Interviewer: How does a small helical protein grip a site where exposed hydrophobic side chains lie among charged and polar ones? That is the problem posed by our target, dihydrolipoyllysine succinyltransferase.

The target sequence is: MSVEIKVPKISEEGKSGVIIRWYRNEGDQVKEGEEICEVMIEKTTLRITAPSSGTLKIVKKDNDEIEEEEVIGFIES

The starting binder is: SEEEEAERAAYWREQLKRVRQLLRNHGVTDLPDDDEGMSEEELVELFDRLWPRLMRAVRAARAARRAAQ

Structure prediction before any mutation:
């Protein structure tokens, strides 16, 4: 079972941003609600939390370009 | 209040620190790094100058990776 980790939508216009850093590594066990990644979209820094418990799979790496609602990783259980 | 203004300035200094680090990670080295004594307004203006540079660097890196595939 895979649950997508998505960049939150903070505006209606679909803003772009960047991954500042992941707090966890590929393959780490994470818990639902745990802060796992930090991103910056426009003038706003956001901390992304795990949507479920499980094993972290990273798709977008530190410093990569992202967009609102983009899938940046998965939680596999 | 003076405390609220200091908190907002500290917020923008932290945002600038992050943007400058991301720019350095993309090889941009000619960055203004002296924000001591800047007002909140001046810090926001500096951020507004740096953000487009960061997005340009990030977009160029993405294009380079696609070309290498």
């Amino acid at each position: 079972m895979s649950v997508e980790i998505k960049v939150p939508k903070i505006s209606e216009e679909g803003k772009s941003g960047v991954i500042i850093r992941w707090y966890r590594n590929e393959g780490d066990q994470v818990k639902e609600g745990e802060e796992i990644c930090e991103v910056m979209i426009e003038k706003t820094t956001l901390r992304i939390t795990a949507p479920s418990s499980g094993t972290l799979k990273i798709v977008k790496k530190d410093n990569d370009e992202i967009e609102e609602e983009e899938v940046i990783g998965f939680i596999e259980s | 209040s003076e405390e609220e203004e200091a908190e907002r300035a500290a917020y923008w200094r932290e945002q600038l620190k992050r943007v400058r680090q991301l720019l350095r990670n993309h090889g941009v080295t000619d960055l203004p790094d002296d924000d001591e004594g800047m007002s909140e307004e001046e810090l926001v203006e500096l951020f507004d100058r740096l953000w487009p540079r960061l997005m340009r660097a990030v977009r160029a890196a993405r294009a380079a990776r696609r070309a290498a595939q």

Designer: It has to cover the hydrophobic surface while giving the polar groups suitable partners. Every structure and binding outcome here is computed rather than measured. At the start, the binder's first and second helices lie against a site made mostly of strands, with the target's Val18, Ile20 and Met40 flanked by its Glu38, Lys43, Asp64 and Glu65.

Interviewer: Each design puts replacements into the best design so far, initially the starting binder, and is compared with it. So if I introduce Arg18→Leu, Leu22→Tyr and Met55→Val, does predicted binding go down?

Designer: Yes, it drops. On the first helix, Arg18 forms a salt bridge with the target's Glu38, which leucine cannot do, and Leu22 rests on the target's Val18, Ile20 and Asn63. Valine also has less reach than Met55 on the second helix. Any of these could matter, but the new placement is too uncertain to tell.

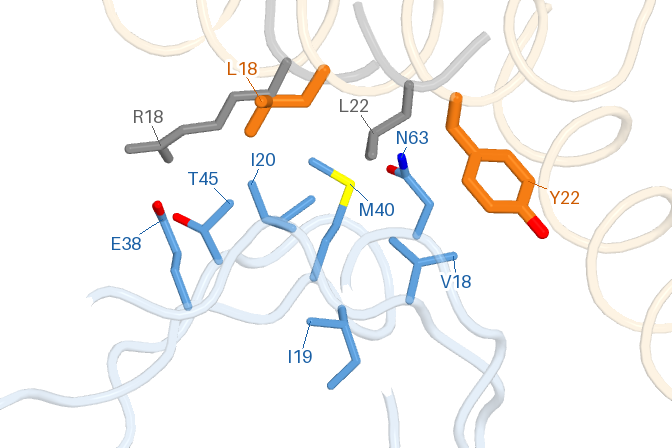
Arg18→Leu and Leu22→Tyr near the target's Val18, Ile20, Glu38 and Met40, with old side chains gray, new ones orange and target residues blue. These views use one predicted model apiece and draw its polar contacts as dashes; the description keeps to bonds found in a majority of the models.

Interviewer: Assume Gln15→Glu, Asn25→Phe and Val58→Ile are introduced. Is binding predicted to drop?

Designer: Yes, it is predicted to drop, with no reliable docking. On the first helix, Gln15 hydrogen-bonds to the target's Thr45, and Asn25 to its Asn63. Both lose their amide donors, which may count for more than enlarging Val58 against the target's Glu65.

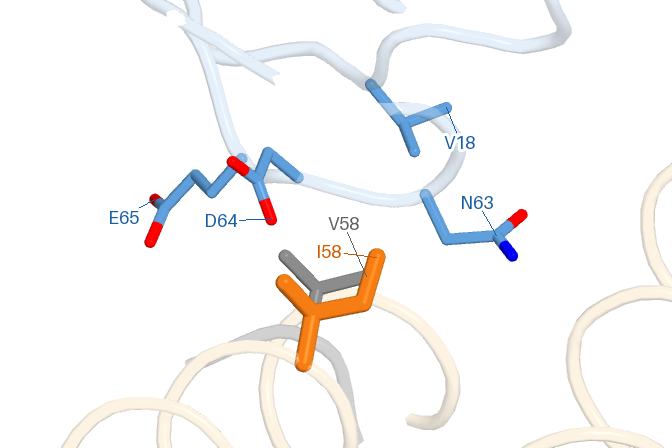
Val58→Ile beside the target's Val18 and Glu65.

Interviewer: Characterise the binding outcome of Tyr11→Asn, Arg18→Ser, His26→Trp and Arg59→Met.

Designer: Impaired binding is predicted. Tyr11 and His26, on the first helix, hydrogen-bond to the target's backbone at Lys43 and Asn63 respectively, while Arg59, on the second, only grazes its Glu65. Asparagine and serine may be too short to stand in for Tyr11 and Arg18, though the new contacts are unresolved.

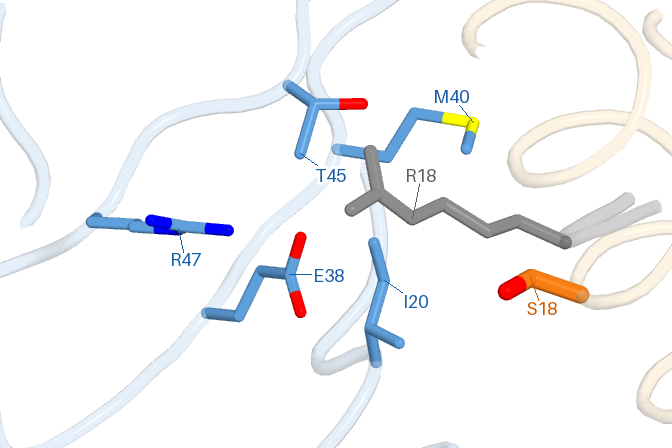
Arg18→Ser near the target's Ile20, Glu38 and Met40.

Interviewer: Is it true that Arg18→Tyr, Asp48→Ser, Met55→Ala and Val58→Thr would leave binding unaffected?

Designer: No, predicted binding falls sharply, and the binder has no clear position. The charges that pair Arg18 with the target's Glu38 and second-helix Asp48 with its Lys43 both disappear. Alanine also offers little to cover the target's Ser16 and Gly17, where Met55 lies. These losses plausibly add up.

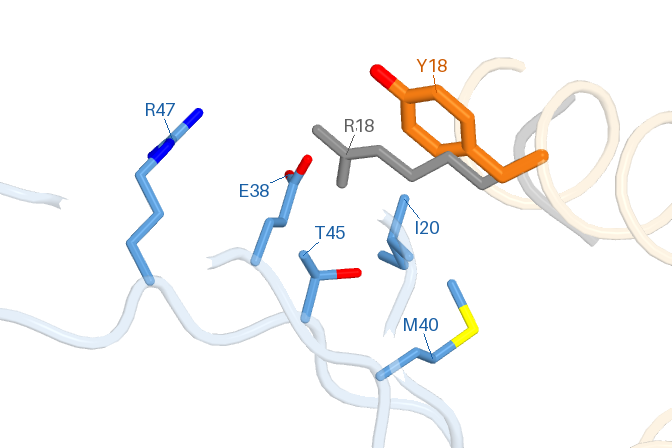
Arg18→Tyr laid onto the earlier design's pose, near the target's Glu38 and Met40.

Interviewer: Is the variant with Val19→Ala, Phe47→Lys, Leu54→Gln and Arg65→Lys expected to keep, gain or lose binding?

Designer: It is expected to lose binding. Val19 and Phe47 meet the target's Met40 from different helices. Shrinking one and charging the other probably weakens that hydrophobic cover, and lysine could repel the target's Lys43. Without a trustworthy model of the complex, that remains an inference.

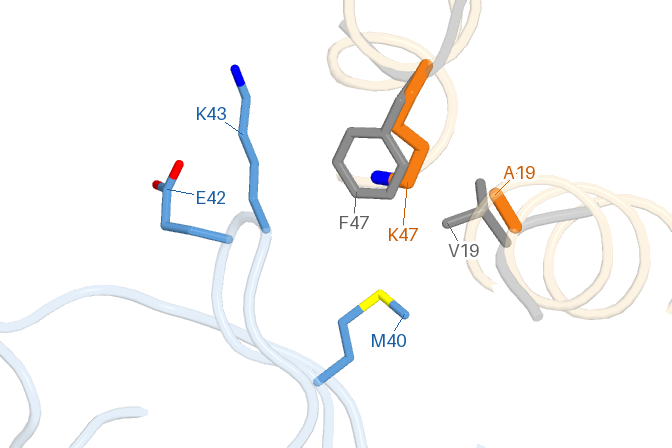
Phe47→Lys and Val19→Ala laid onto the earlier design's pose, around the target's Met40, Glu42 and Lys43.

Interviewer: If I introduce Leu54→Met, Val58→Ile and Arg59→Gln, does binding go down?

Designer: Yes, the prediction is weaker, and the docking is doubtful. All sit on the second helix. Leu54 just brushes the target's Val18, while Val58 and Arg59 border its Glu65. Losing a positive charge there might hurt, but such modest contacts don't clearly explain the result.

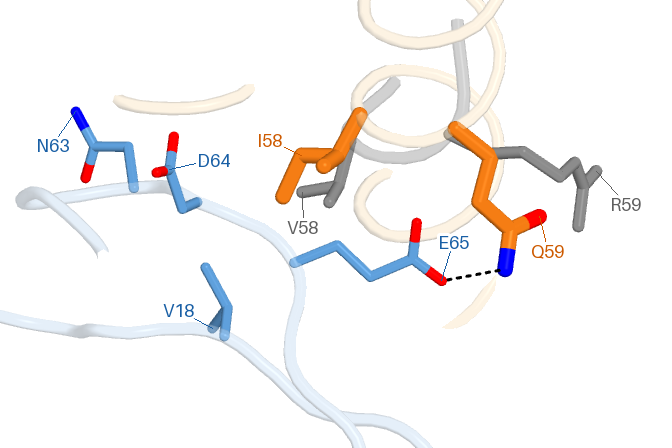
Val58→Ile and Arg59→Gln near the target's Asp64 and Glu65.

Interviewer: Assume Leu22→Val, Asp48→Phe, Leu54→Phe and Arg62→Tyr. Is binding predicted to drop?

Designer: Yes, steeply, and no dependable arrangement emerges. Aromatic rings cannot reproduce the salt bridges from Asp48 to the target's Lys43 or from Arg62, late in the second helix, to its Glu65. Valine also shortens the reach toward the target's hydrophobic strand. The blame cannot be divided.

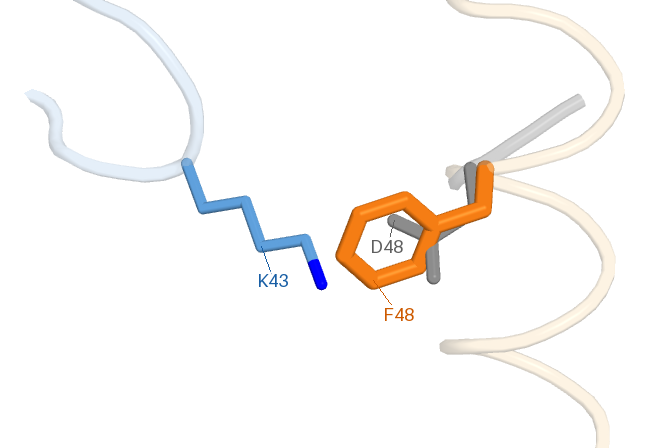
Asp48→Phe laid onto the earlier design's pose, beside the target's Lys43.

Interviewer: How would you characterise Val19→Ile, Val58→Pro and Arg65→His?

Designer: Impaired binding, by prediction, with the placement unsettled. Proline lacks the backbone hydrogen a helix needs, so it may distort the stretch facing the target's Glu65. Isoleucine also adds bulk by the target's Met40, and histidine is unlikely to keep Arg65's salt bridge to its Asp64.

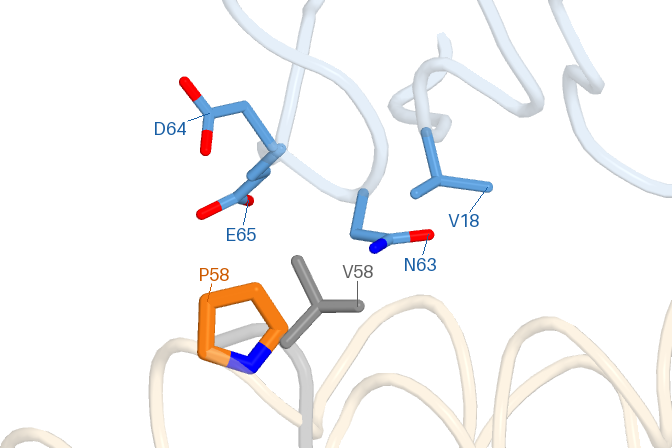
Val58→Pro laid onto the earlier design's pose, near the target's Val18 and Glu65.

Interviewer: Would Tyr11→Leu, Asn25→His and Met55→Ser leave binding unaffected?

Designer: No, modelled binding drops. Leucine has no hydroxyl for the target's Lys43 backbone, histidine changes the partner offered to its Asn63, and serine gives up methionine's long nonpolar surface over its Gly17. These are only possible causes, since the new interface is poorly defined.

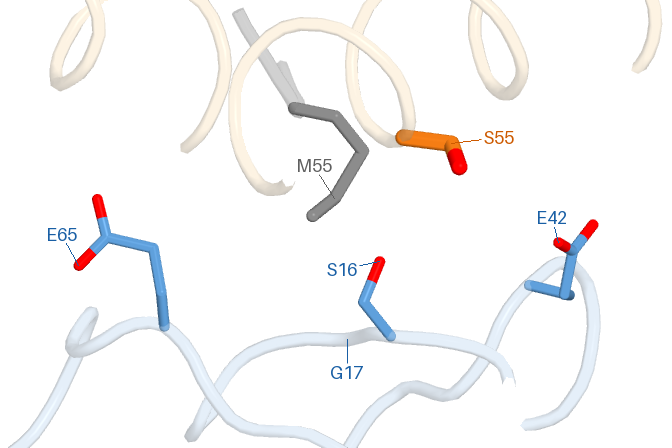
Met55→Ser near the target's Ser16, Gly17 and Glu65.

Interviewer: Should Gln15→Ile, Arg18→His, Val44→Glu and Arg62→Asn keep, gain or lose binding?

Designer: They are predicted to keep it about level, so the starting binder stays. On the second helix, Val44 hardly reaches the target's Lys43, whereas Glu44 forms a salt bridge with it. His18 hydrogen-bonds to the target's Glu38 in place of a salt bridge, and Ile15 lies against its Met40 and Lys43 but gives up the bond to Thr45. Asn62 loses the salt bridge to the target's Glu65, and Leu22 and Asn25 lose hold of its Asn63. Gains and losses seem to cancel.

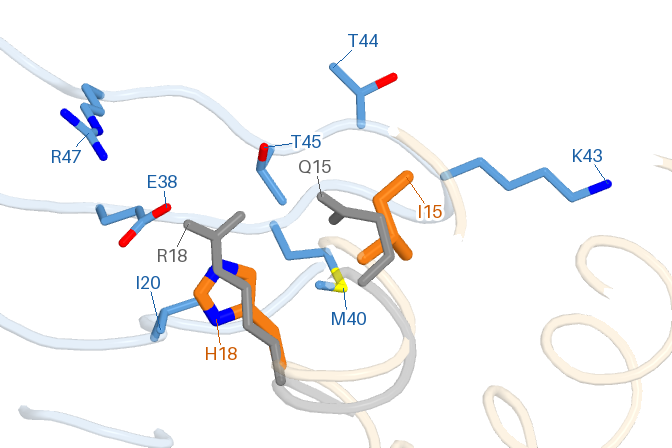
Arg18→His and Gln15→Ile near the target's Glu38, Met40, Lys43 and Thr45.

Interviewer: So with Tyr11→Trp, Leu22→Phe and Val58→Lys, does binding go down?

Designer: Yes, the predicted drop is large, and no convincing fit is found. All three side chains grow, beside the target's Lys43, Val18 and Glu65 respectively. Crowding could outweigh any attraction between the new lysine and that glutamate.

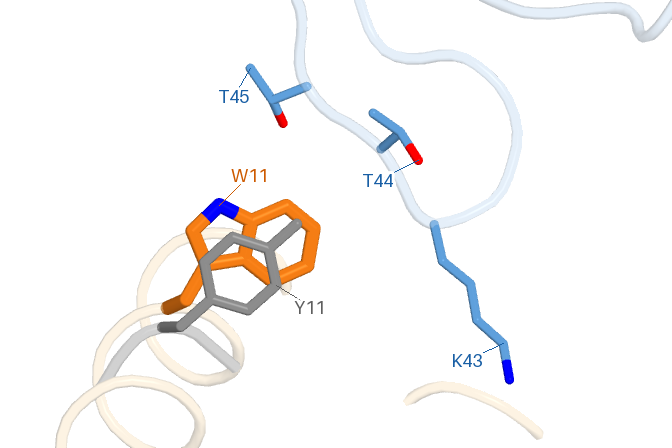
Tyr11→Trp laid onto the earlier design's pose, near the target's Lys43, Thr44 and Thr45.

Interviewer: Assume Trp12→Leu, Val44→Asp and Arg62→Lys. Is binding predicted to drop?

Designer: No, it is predicted to rise, and this becomes the best design so far. Asp44 joins Asp48 in pairing with the target's Lys43, and Leu12, on the first helix, keeps tryptophan's contact with that lysine. Tyr11 and Gln15 gain hydrogen bonds to the target's backbone at Thr45 and Lys43 respectively. This tighter network may outweigh the costs: Lys62 loses the salt bridge to the target's Glu65 and nears its Lys60, Arg8 approaches its Lys43, and contacts with its Asn63 thin out.

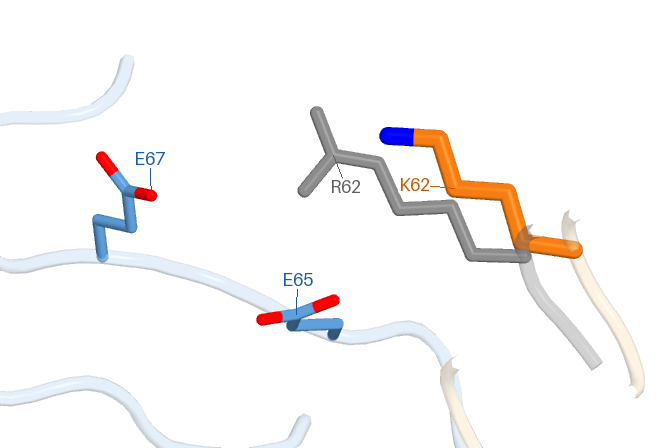
Arg62→Lys near the target's Glu65 and Glu67.

Interviewer: Characterise the outcome of Glu2→Pro, Leu31→Lys and Arg65→Glu.

Designer: Improved binding is predicted, and all three are carried forward. Position 2, at the start of the first helix, and position 31, in the loop, make no lasting target contact. The binder's new Glu65 trades a salt bridge with the target's Asp64 for a like-charge approach, which looks unfavorable. However, Lys62 leaves the target's Lys60 and pairs with that aspartate, and Phe47 gains contact with the target's Met40. That rearrangement may explain the gain, although Tyr11 loses its bond to the target's Lys43 backbone.

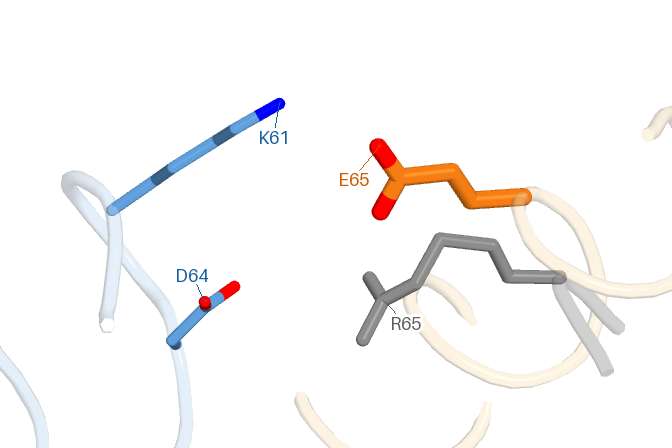
Arg65→Glu near the target's Lys61 and Asp64.

Interviewer: Is it true that Lys17→Leu, Leu23→Phe, His26→Val and Glu41→Ala would leave binding unaffected?

Designer: No, predicted binding rises, making this the best design so far. Position 26 only skims the target's Asn63, before and after, and the other three, all helical, have no steady contact. Yet Tyr11 regains its bond to the target's Lys43 backbone, Leu22 settles on its Val18 and Asn25 bonds to its Asn63, while Arg18 loses a hydrogen bond to its Thr45. The effect is probably indirect, perhaps through how the helices sit together.

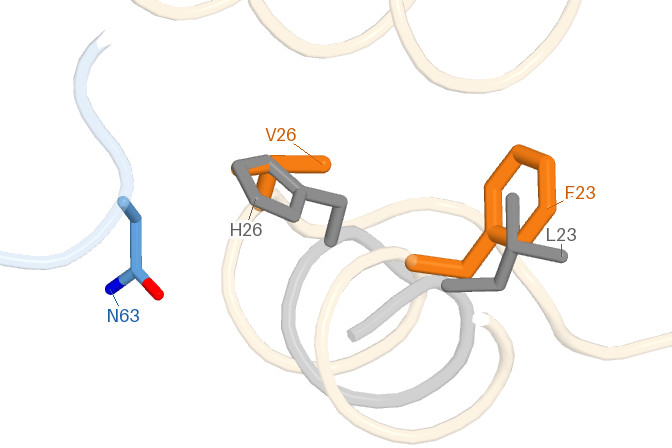
His26→Val and Leu23→Phe, with the target's Asn63.

Interviewer: Are Leu22→Phe, Asp48→Asn and Arg59→Lys expected to keep, gain or lose binding?

Designer: They are expected to lose a great deal. Phe22 adds the target's Ile20 to leucine's contacts, but Asn48 offers its Lys43 only a hydrogen bond instead of a salt bridge. Arg59, by now lying against the target's Glu65 and salt-bridged to it, becomes a lysine that scarcely reaches it. The lost charge pairs may dominate despite extra packing from Met55 and Val58, though the ring could also be a poor fit.

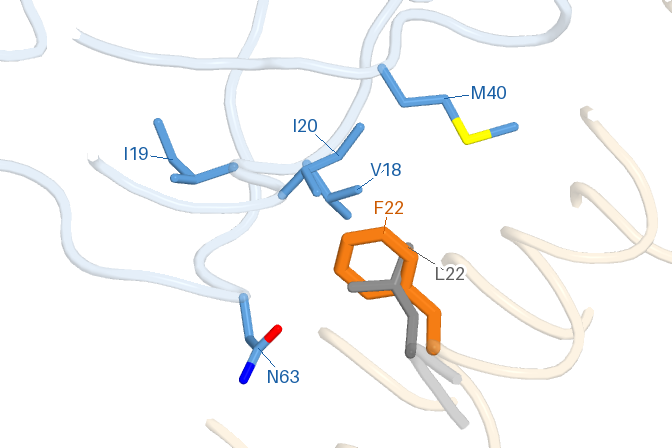
Leu22→Phe near the target's Val18, Ile20 and Asn63.

Interviewer: If I introduce Glu7→Ala, Ala10→Arg and Arg20→Phe, does binding go down?

Designer: No, it holds about steady in the prediction, and they are not adopted. These first-helix positions make no sustained target contact before or after, which fits the lack of effect.

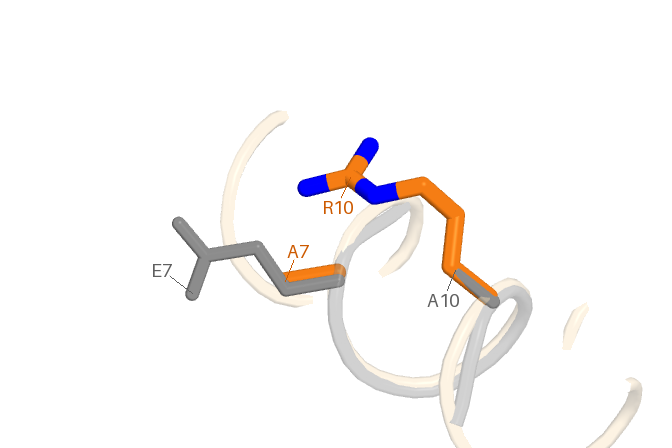
Glu7→Ala and Ala10→Arg, with no target residue close enough to be drawn.

Interviewer: Assume Gln15→Tyr, Asn25→Phe, Val26→Thr and Met55→Pro. Is binding predicted to drop?

Designer: Yes, heavily, and the binder's position becomes uncertain. Gln15 bonds to the target's Thr45 and Lys43 backbone, and Asn25 to its Asn63, so bulky rings probably disrupt both spots. Proline may also bend the second helix where Met55 covers the target's Gly17 and Val18.

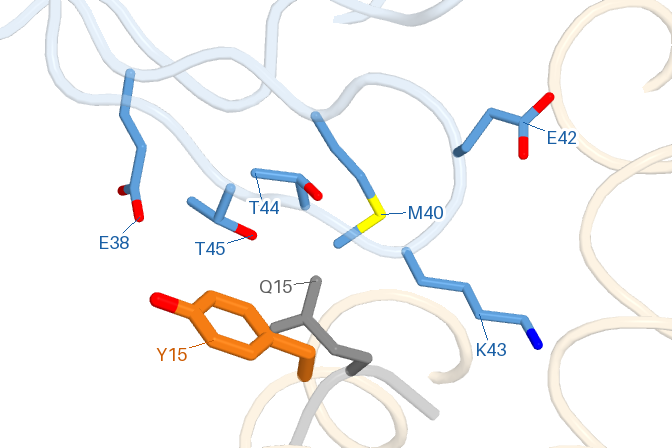
Gln15→Tyr near the target's Met40, Lys43 and Thr45.

Interviewer: Which design is best overall?

Designer: The one carrying Glu2→Pro, Trp12→Leu, Lys17→Leu, Leu23→Phe, His26→Val, Leu31→Lys, Glu41→Ala, Val44→Asp, Arg62→Lys and Arg65→Glu. It is predicted to bind far better than the start, with a confidently modelled interface.

Its sequence is: SPEEEAERAAYLREQLLRVRQLFRNVGVTDKPDDDEGMSEAELDELFDRLWPRLMRAVRAAKAAERAAQ

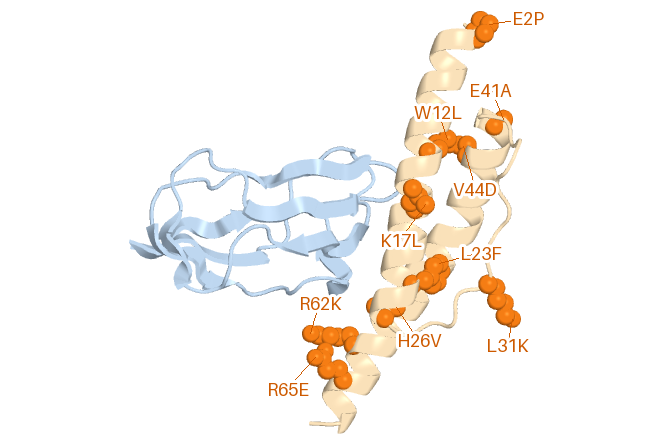
The whole final complex, with the target pale blue, the binder pale orange and side chains that differ from the start as orange spheres.

Interviewer: What does this target want from a binder?

Designer: The predictions favor a hydrophobic center, with the binder's Val19, Phe47 and Trp51 around the target's Met40, and Leu22 and Met55 over its Val18. Around that, they favor complementary charges: Asp44 and Asp48 for the target's Lys43, Arg18 for its Glu38, Arg59 for its Glu65 and Lys62 for its Asp64. Hydrogen bonds complete the edges, from Tyr11 and Gln15 to the target's Lys43 and Thr45, and from Asn25 to its Asn63.

Replacements always come in groups, so single-position preferences are inferences. Still, the predictions favor avoiding rings at binder position 22, shorter side chains at 55 and proline within the contacting stretch of the second helix. Above all, they favor keeping the acid at 48, since every design that removes it is predicted to bind far worse.